# Substitutions in a helical minibinder against RatA

The binder covers a surface of the ribosome association toxin RatA where largely polar strands and adjoining loops meet a hydrophobic helical patch.

Target sequence: MSTHIQRSALLPYPARALFDLVNDVKRYPEFLPWCSASQVLEESESLMRAELTVAKGSLSQRFTTRNVLVPGASIEMNLENGPFTELHGVWQFKALGEKACKITLDLTFDYAGPLVKATLGPLFTQAANTMVDAFCQRAKQLYG

Starting binder, 68 residues: DLKEALKNFLQAEKDFIAAAKDFLKKKDSGGEEAKEAKKALIKALNDFLNAEYDFNEALEEEIRRLSQ

Folding the sequences together gives this model.
């Protein structure tokens, strides 16, 4: 069974600033507690391909996503490698005038078998459930 | 390289299967023996998934090379 997460937040910052924050994958280890490392593999205006390391204690797993970008508007995350049979997500950045934005994350994932789900599922689910709040906190830290 | 990544993946699979068999033998004993077998199984699973990830990367790289 796939896990589905949908979260939204209203933030007093421009849509482009929030897009740039979420797309700045190389800084994820600075503020995402579940993320111990990140590596940008390929990057352009329309693409962000990155490997993330998720760790808790002695357990450590990597996954790679290929993200299709519409600058200032959306990030579509597609799985390339990792312990999932499915991982797909969409960030949307809806401008509410020049100084505010509604951000939305729609994320779907499923694990590569019931043992993976039972052992690593809580780690990945916790990471997914806390992600929007962590970005909100980071935005306040960076933008005031 | 792909050959080394495949070798490591197959060895990690063997280790995972061995840890799973050991856990199944010990899971109903309770106590410290069952806990240690579960810990070993979780570690072997973690190692197996990382070896699979490395193999997938090596395979993708080789396919990319052959597409030139």
């Amino acid at each position: 069974m796939s896990t589905h997460i949908q979260r939204s937040a209203l933030l007093p910052y421009p849509a482009r600033a929030l897009f740039d924050l979420v797309n700045d994958v190389k800084r994820y280890p600075e503020f995402l507690p579940w993320c111990s490392a990140s590596q940008v593999l390929e990057e352009s205006e329309s693409l962000m391909r990155a490997e993330l390391t998720v760790a808790k204690g002695s357990l450590s797993q990597r996954f790679t996503t290929r993200n299709v970008l519409v600058p200032g508007a959306s990030i579509e995350m597609n799985l390339e490698n990792g312990p999932f049979t499915e991982l797909h997500g969409v960030w949307q950045f809806k401008a509410l005038g020049e100084k505010a934005c509604k951000i939305t994350l729609d994320l779907t994932f499923d694990y590569a078998g019931p043992l993976v789900k039972a052992t690593l599922g809580p780690l990945f689910t916790q990471a997914a459930n806390t992600m929007v709040d962590a970005f909100c906190q980071r935005a306040k830290q960076l933008y005031g | 390289d792909l050959k080394e990544a495949l070798k490591n993946f197959l060895q990690a699979e063997k280790d995972f299967i061995a840890a799973a068999k050991d856990f199944l033998k010990k899971k109903d004993s309770g106590g410290e023996e069952a806990k240690e077998a579960k810990k070993a199984l979780i570690k072997a699973l973690n190692d197996f998934l990382n070896a699979e990830y490395d193999f997938n990367e090596a395979l993708e790289e080789e396919i990319r090379r052959l597409s030139q």

The binder's second helix supplies nearly all the starting contacts. None of these designs was made or assayed; all structures and outcomes are computed. Each round alters the binder that is the running best and is compared with it.

## Round 1: Position 46

The binder receives threonine in place of Asn46, which lies against target Leu59 and hydrogen-bonds to Gln61 and the Ser60 backbone. Predicted binding is reduced. Threonine only grazes these residues, and neighboring contacts loosen, probably because its short, branched side chain lacks reach.

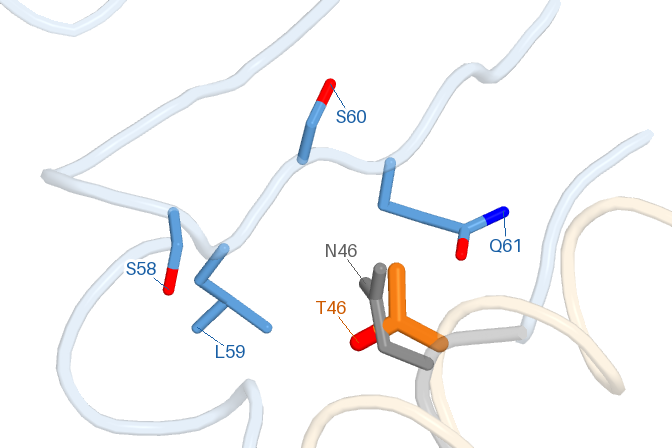
Threonine (orange) in place of Asn46 (gray), with target Leu59, Ser60 and Gln61 (blue). These views use one predicted model apiece and draw its polar contacts as dashes; the text follows the consensus of the predictions, so the two can differ.

## Round 2: Position 50

Glutamate is tried in place of Asn50, a hydrogen-bond partner of target Arg62 and the Ser60 backbone. The variant scores far below the running best. No reliable pose emerges; glutamate may fit poorly against this strand despite the nearby positive charge.

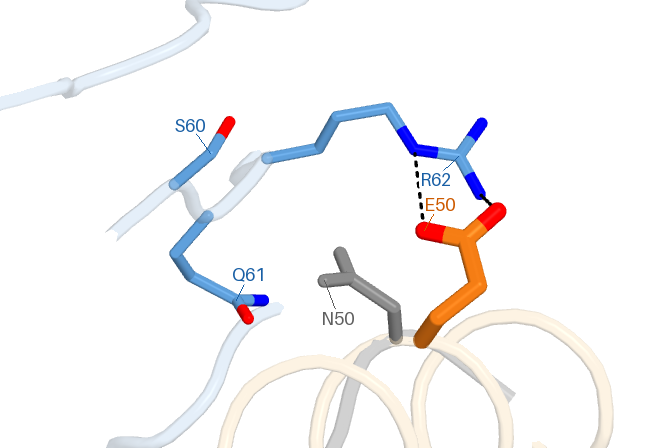
Glutamate in place of Asn50, with target Ser60, Gln61 and Arg62.

## Round 3: Position 46

Methionine stands in place of Asn46, which contacts target Leu59, Ser60 and Gln61. Predicted binding is improved, and this becomes the running best. Methionine gives up the side-chain hydrogen bonds, keeps a backbone bond to target Gln61, and nestles against Leu59, Gln61 and Leu120. Its flexible, nonpolar reach toward the target helix likely outweighs those losses and some lost packing nearby.

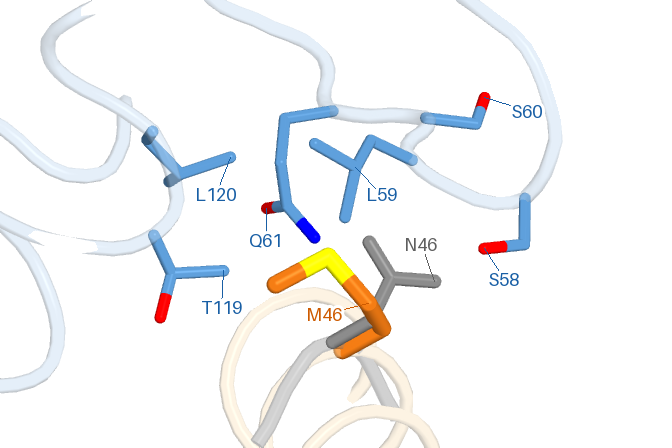
Methionine in place of Asn46, with target Leu59, Gln61 and Leu120.

## Round 4: Positions 45 and 49

This round puts isoleucine in place of Leu45, which touches target Leu115, Val116 and Thr119, and phenylalanine in place of Leu49, which touches target Gln61 and Val116. The calculation disfavors the pair. Ile45 retains only target Leu115, Phe49 meets Leu115, Val116 and Leu120, and binder Met46 and Asn50 lose strand contacts. The altered shapes may ease the binder away from the strand.

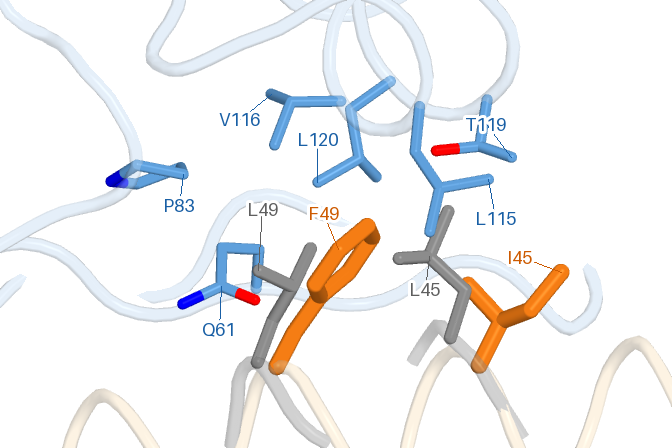
Isoleucine in place of Leu45 and phenylalanine in place of Leu49, with target Leu115, Val116 and Leu120.

## Round 5: Positions 53, 56 and 64

The substitutions are threonine in place of Tyr53, leucine in place of Asn56 and glutamate in place of Arg64. Tyr53 hydrogen-bonds to target Glu51, Thr64 and Asn81 and rests against Arg62, Phe63 and Gly82. Asn56 bonds to target Asn81, and Arg64 sits near target Arg49. Predicted binding is greatly reduced. The binder cannot be placed reliably, plausibly because the tyrosine's network is lost, although no substitution is isolated.

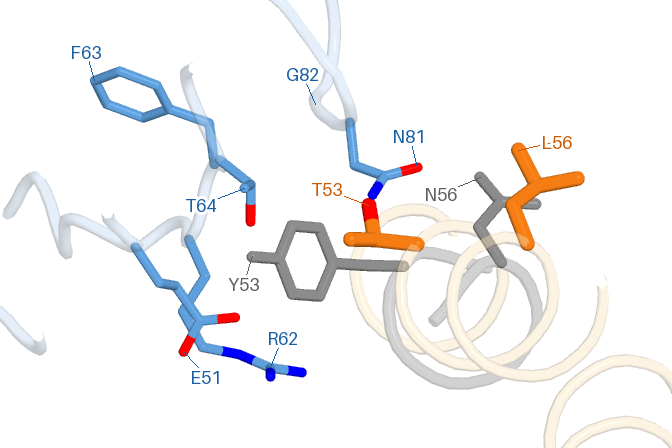
Threonine in place of Tyr53 and leucine in place of Asn56, with target Glu51, Thr64 and Asn81.

## Round 6: Positions 49 and 54

Alanine in place of Leu49 accompanies asparagine in place of Asp54. The leucine contacts target Gln61 and Val116; the aspartate forms a salt bridge with target Arg62. The pair is predicted to be strongly deleterious. No dependable complex results, perhaps through loss of nonpolar bulk, charge pairing or both.

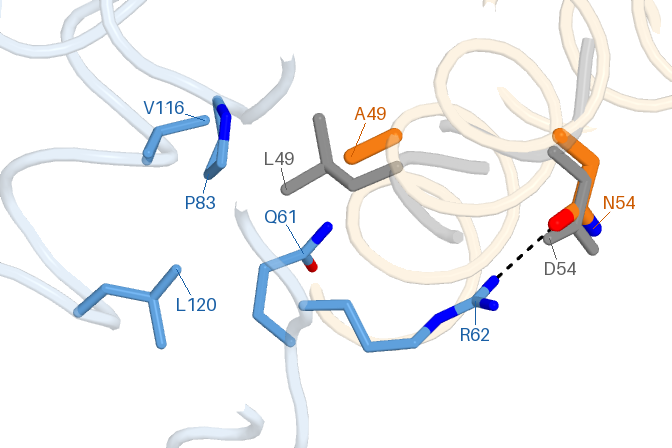
Alanine in place of Leu49 and asparagine in place of Asp54, with target Gln61, Arg62 and Val116.

## Round 7: Positions 46, 49 and 53

The binder takes tyrosine in place of Met46, threonine in place of Leu49 and leucine in place of Tyr53. The old residues span the site, from target Leu120 and Val116 to Glu51 and Asn81. This combination scores far below the running best. Its pose is uncertain, and reshaping so much of the central packing probably spoils the fit.

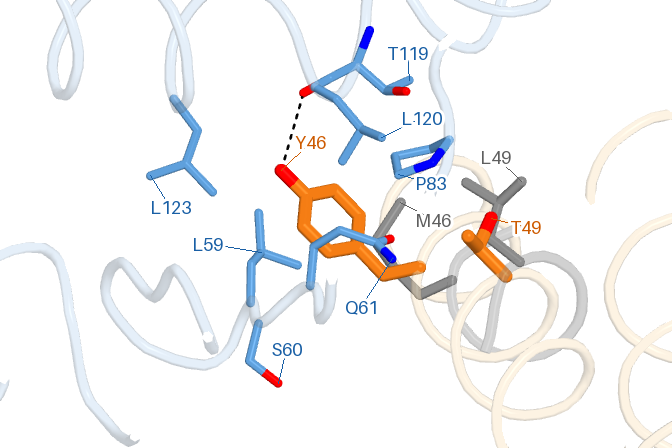
Tyrosine in place of Met46 and threonine in place of Leu49, with target Leu59, Gln61 and Leu120.

## Round 8: Positions 42 and 49

Lysine enters in place of Ile42, which touches target Thr119, and isoleucine in place of Leu49, which touches target Gln61 and Val116. The calculation strongly disfavors the variant. Without a trustworthy pose, charge beside the hydrophobic patch and altered branching both remain possible causes.

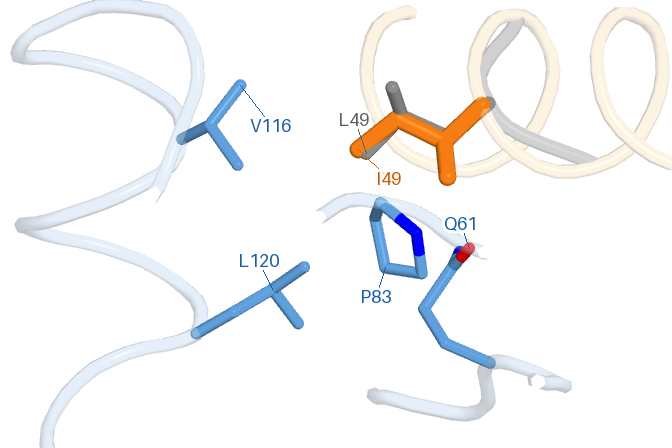
Isoleucine in place of Leu49, overlaid on the earlier pose with target Gln61 and Val116.

## Round 9: Positions 49, 53 and 54

This variant has valine in place of Leu49, arginine in place of Tyr53 and threonine in place of Asp54. Their target partners include Val116, Asn81 and Arg62, respectively. It is predicted to bind much more weakly. The binding geometry is unresolved; lost leucine packing, ring contacts and charge pairing could each contribute.

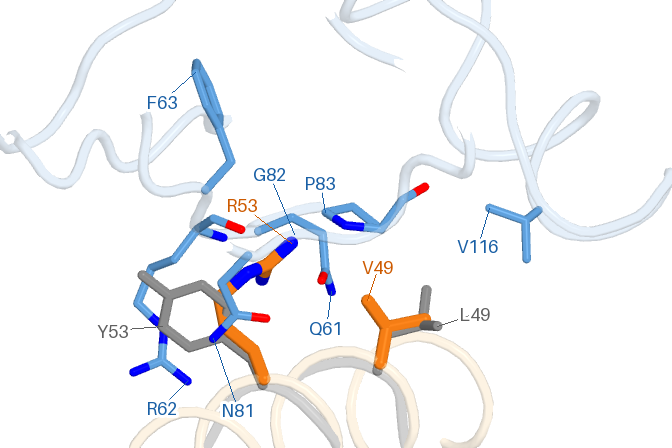
Valine in place of Leu49 and arginine in place of Tyr53, overlaid on the earlier pose with target Arg62, Asn81 and Val116.

## Round 10: Positions 50 and 57

Lysine in place of Asn50 is paired with valine in place of Glu57. Asn50 bonds to target Ser60 and Arg62, while Glu57 only brushes target Thr64 and Asn81. Predicted binding is sharply reduced. Lys50 leans on target Ser60 without the former hydrogen bonds, and Val57 skims target Asn81. Replacing a partner of target Arg62 with a like charge is the likelier cause.

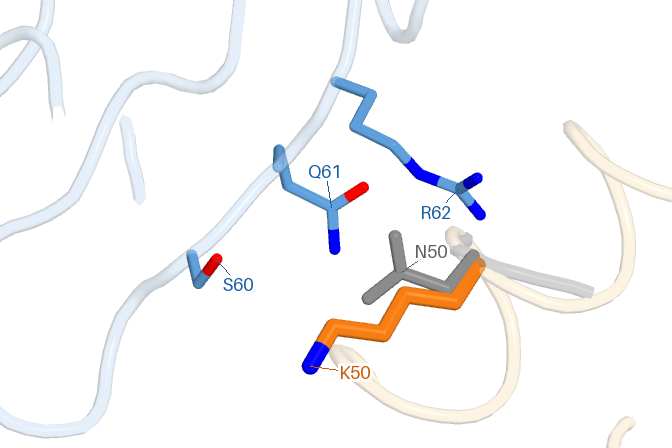
Lysine in place of Asn50, with target Ser60, Gln61 and Arg62.

## Round 11: Positions 53, 54 and 57

The round combines aspartate in place of Tyr53, tryptophan in place of Asp54 and glycine in place of Glu57. Tyr53 and Asp54 both engage target Arg62, whereas Glu57 makes little contact. The set is predicted to be highly deleterious. No pose is well defined; lost ring contacts, a missing salt bridge and glycine's tendency to loosen helices are all candidate reasons.

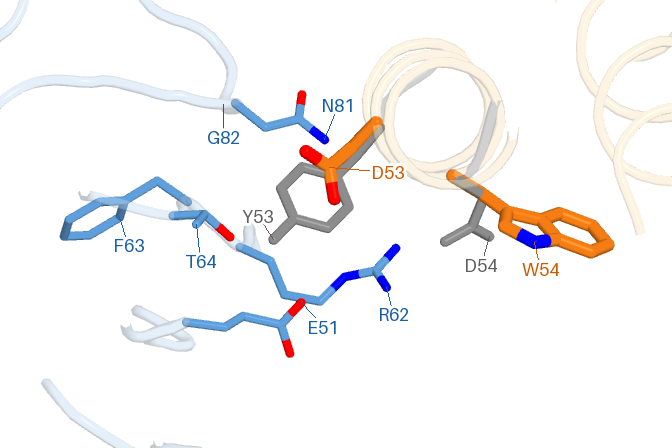
Aspartate in place of Tyr53 and tryptophan in place of Asp54, overlaid on the earlier pose with target Glu51, Arg62 and Asn81.

## Round 12: Position 45

Glutamate is introduced in place of Leu45, which sits against target Leu115, Val116 and Thr119. The design scores far below the running best. It finds no convincing pose, probably because burying a charge against this mostly nonpolar patch is costly.

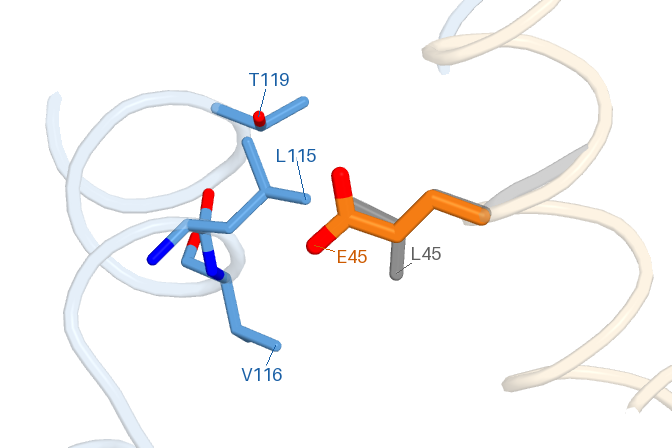
Glutamate in place of Leu45, overlaid on the earlier pose with target Leu115, Val116 and Thr119.

## Round 13: Positions 45 and 53

Histidine in place of Leu45 comes with aspartate in place of Tyr53. The leucine meets the target helix, and the tyrosine its strands and adjoining loop. Predicted binding is greatly reduced. The placement is unreliable, and added polarity may undermine packing in both regions.

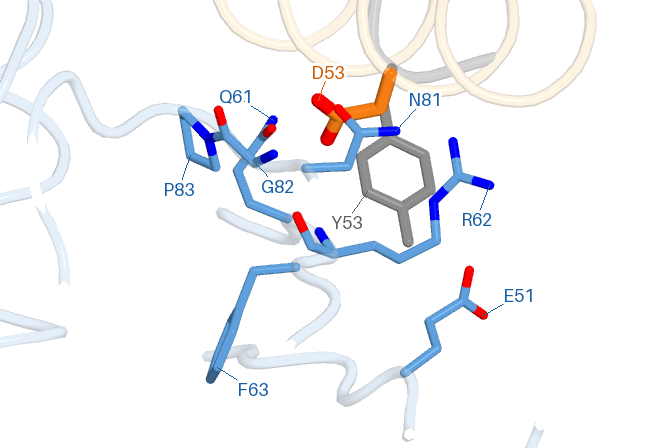
Aspartate in place of Tyr53, overlaid on the earlier pose with target Glu51, Arg62 and Asn81.

## Round 14: Positions 9 and 60

The binder receives tyrosine in place of Phe9, in its first helix, and arginine in place of Glu60, in its second. Neither old residue contacts the target consistently. The calculation favors the pair, and both are carried forward. Tyr9 stays off the interface, while Arg60 forms a salt bridge with target Glu80 despite approaching target Arg49. That bridge plausibly explains the gain, though the substitutions are not tested separately.

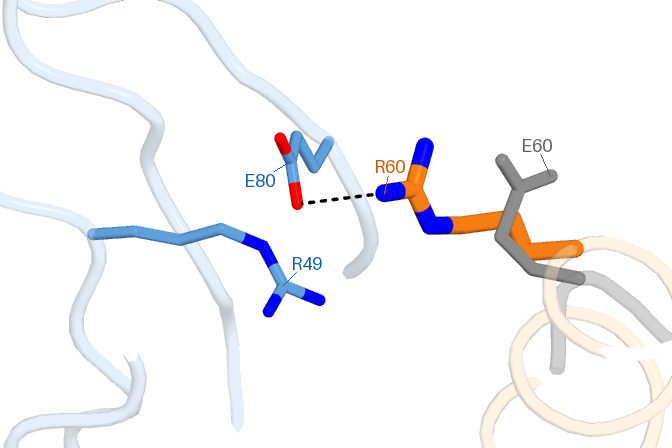
Arginine in place of Glu60, with target Arg49 and Glu80.

## Round 15: Position 24

Glutamate is tried in place of Leu24, a first-helix residue with no lasting target contact. Predicted binding is essentially unchanged, and the running best stands. Glu24 is also away from the target, which likely explains the result; a new contact between binder Leu41 and target Leu115 brings no evident benefit.

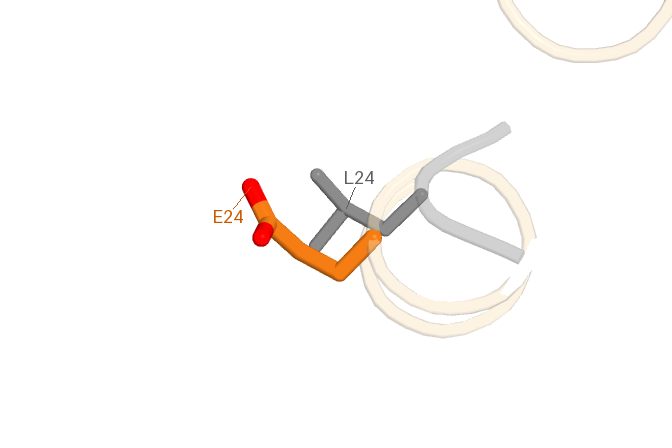
Glutamate in place of Leu24, with no target residue near enough to show.

## Round 16: Positions 50, 52 and 57

The substitutions are serine in place of Asn50, lysine in place of Glu52 and valine in place of Glu57. In the running best, Asn50 bonds to target Arg62, Glu52 has no regular partner, and Glu57 now pairs with target Arg49 and bonds to Asn81. The variant is predicted to bind more tightly and becomes the running best. Ser50 keeps a hydrogen bond to target Arg62, Lys52 stays unengaged, and Val57 scarcely reaches target Asn81. These contacts do not explain the gain, but valine's presence here further implicates lysine in round 10.

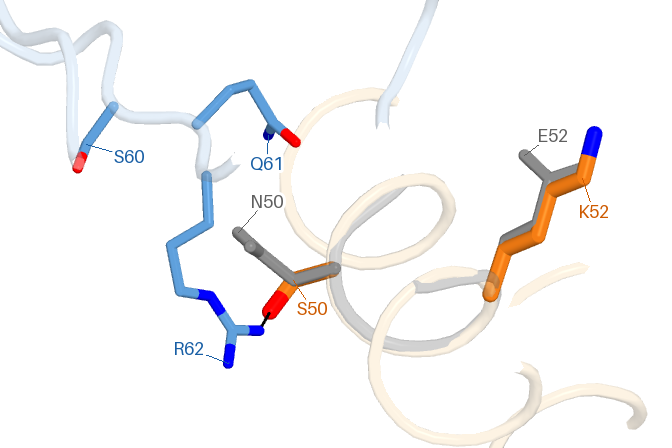
Serine in place of Asn50 and lysine in place of Glu52, with target Ser60, Gln61 and Arg62.

## Round 17: Positions 4, 28 and 33

This round puts glutamine in place of Glu4 and proline in place of Asp28 in the first helix, and alanine in place of Glu33 in the second. None of the old residues holds a target contact. The set is predicted to be about neutral and is not retained. The new residues also lie outside the interface, probably the reason for the small effect.

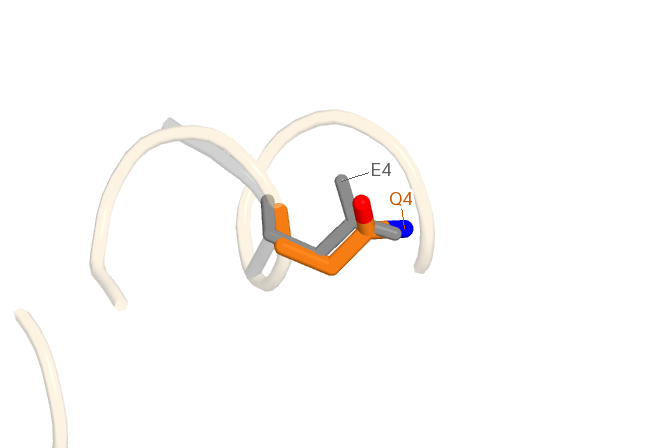
Glutamine in place of Glu4, with no target residue near enough to show.

## The final design and what RatA favors

The overall best is the round 16 design, which scores far above the start in predicted binding and has a confidently modelled interface. It carries Tyr9, Met46, Ser50, Lys52, Val57 and Arg60.

Final sequence: DLKEALKNYLQAEKDFIAAAKDFLKKKDSGGEEAKEAKKALIKALMDFLSAKYDFNVALREEIRRLSQ

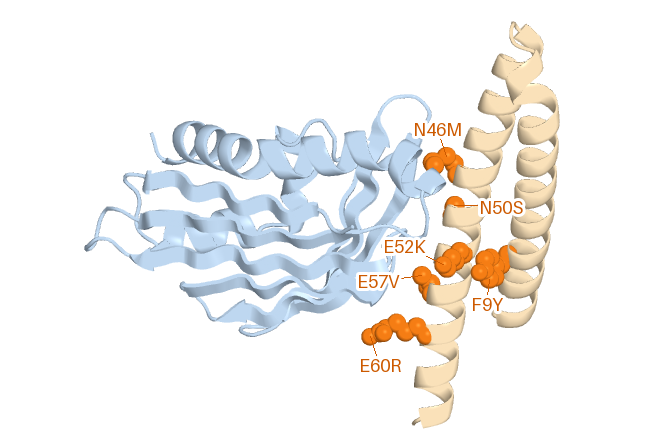
The final complex, with the target pale blue, the binder pale orange and side chains that differ from the start as orange spheres.

Against the target's helical patch and neighboring Leu59 and Gln61, the predictions favor nonpolar binder side chains with sufficient reach: leucine at 45 and 49 and methionine at 46. Binder Phe16 and Leu41 add contacts with target Leu115.

Along the strands, they favor a small, neutral hydrogen-bonding residue at binder position 50, facing target Arg62. The best designs also keep Tyr53 for ring packing and hydrogen bonds, Asp54 for pairing with target Arg62, and Asn56 for bonding to target Asn81, and they add Arg60 opposite target Glu80. Those four positions change only in combinations, so their individual importance is inferred.

The calculations disfavor glutamate at binder position 45, threonine at 46 and long, charged residues at 50, along with every tested combination that replaces Leu49, Tyr53 or Asp54. Substitutions made entirely outside the interface leave predicted binding about the same.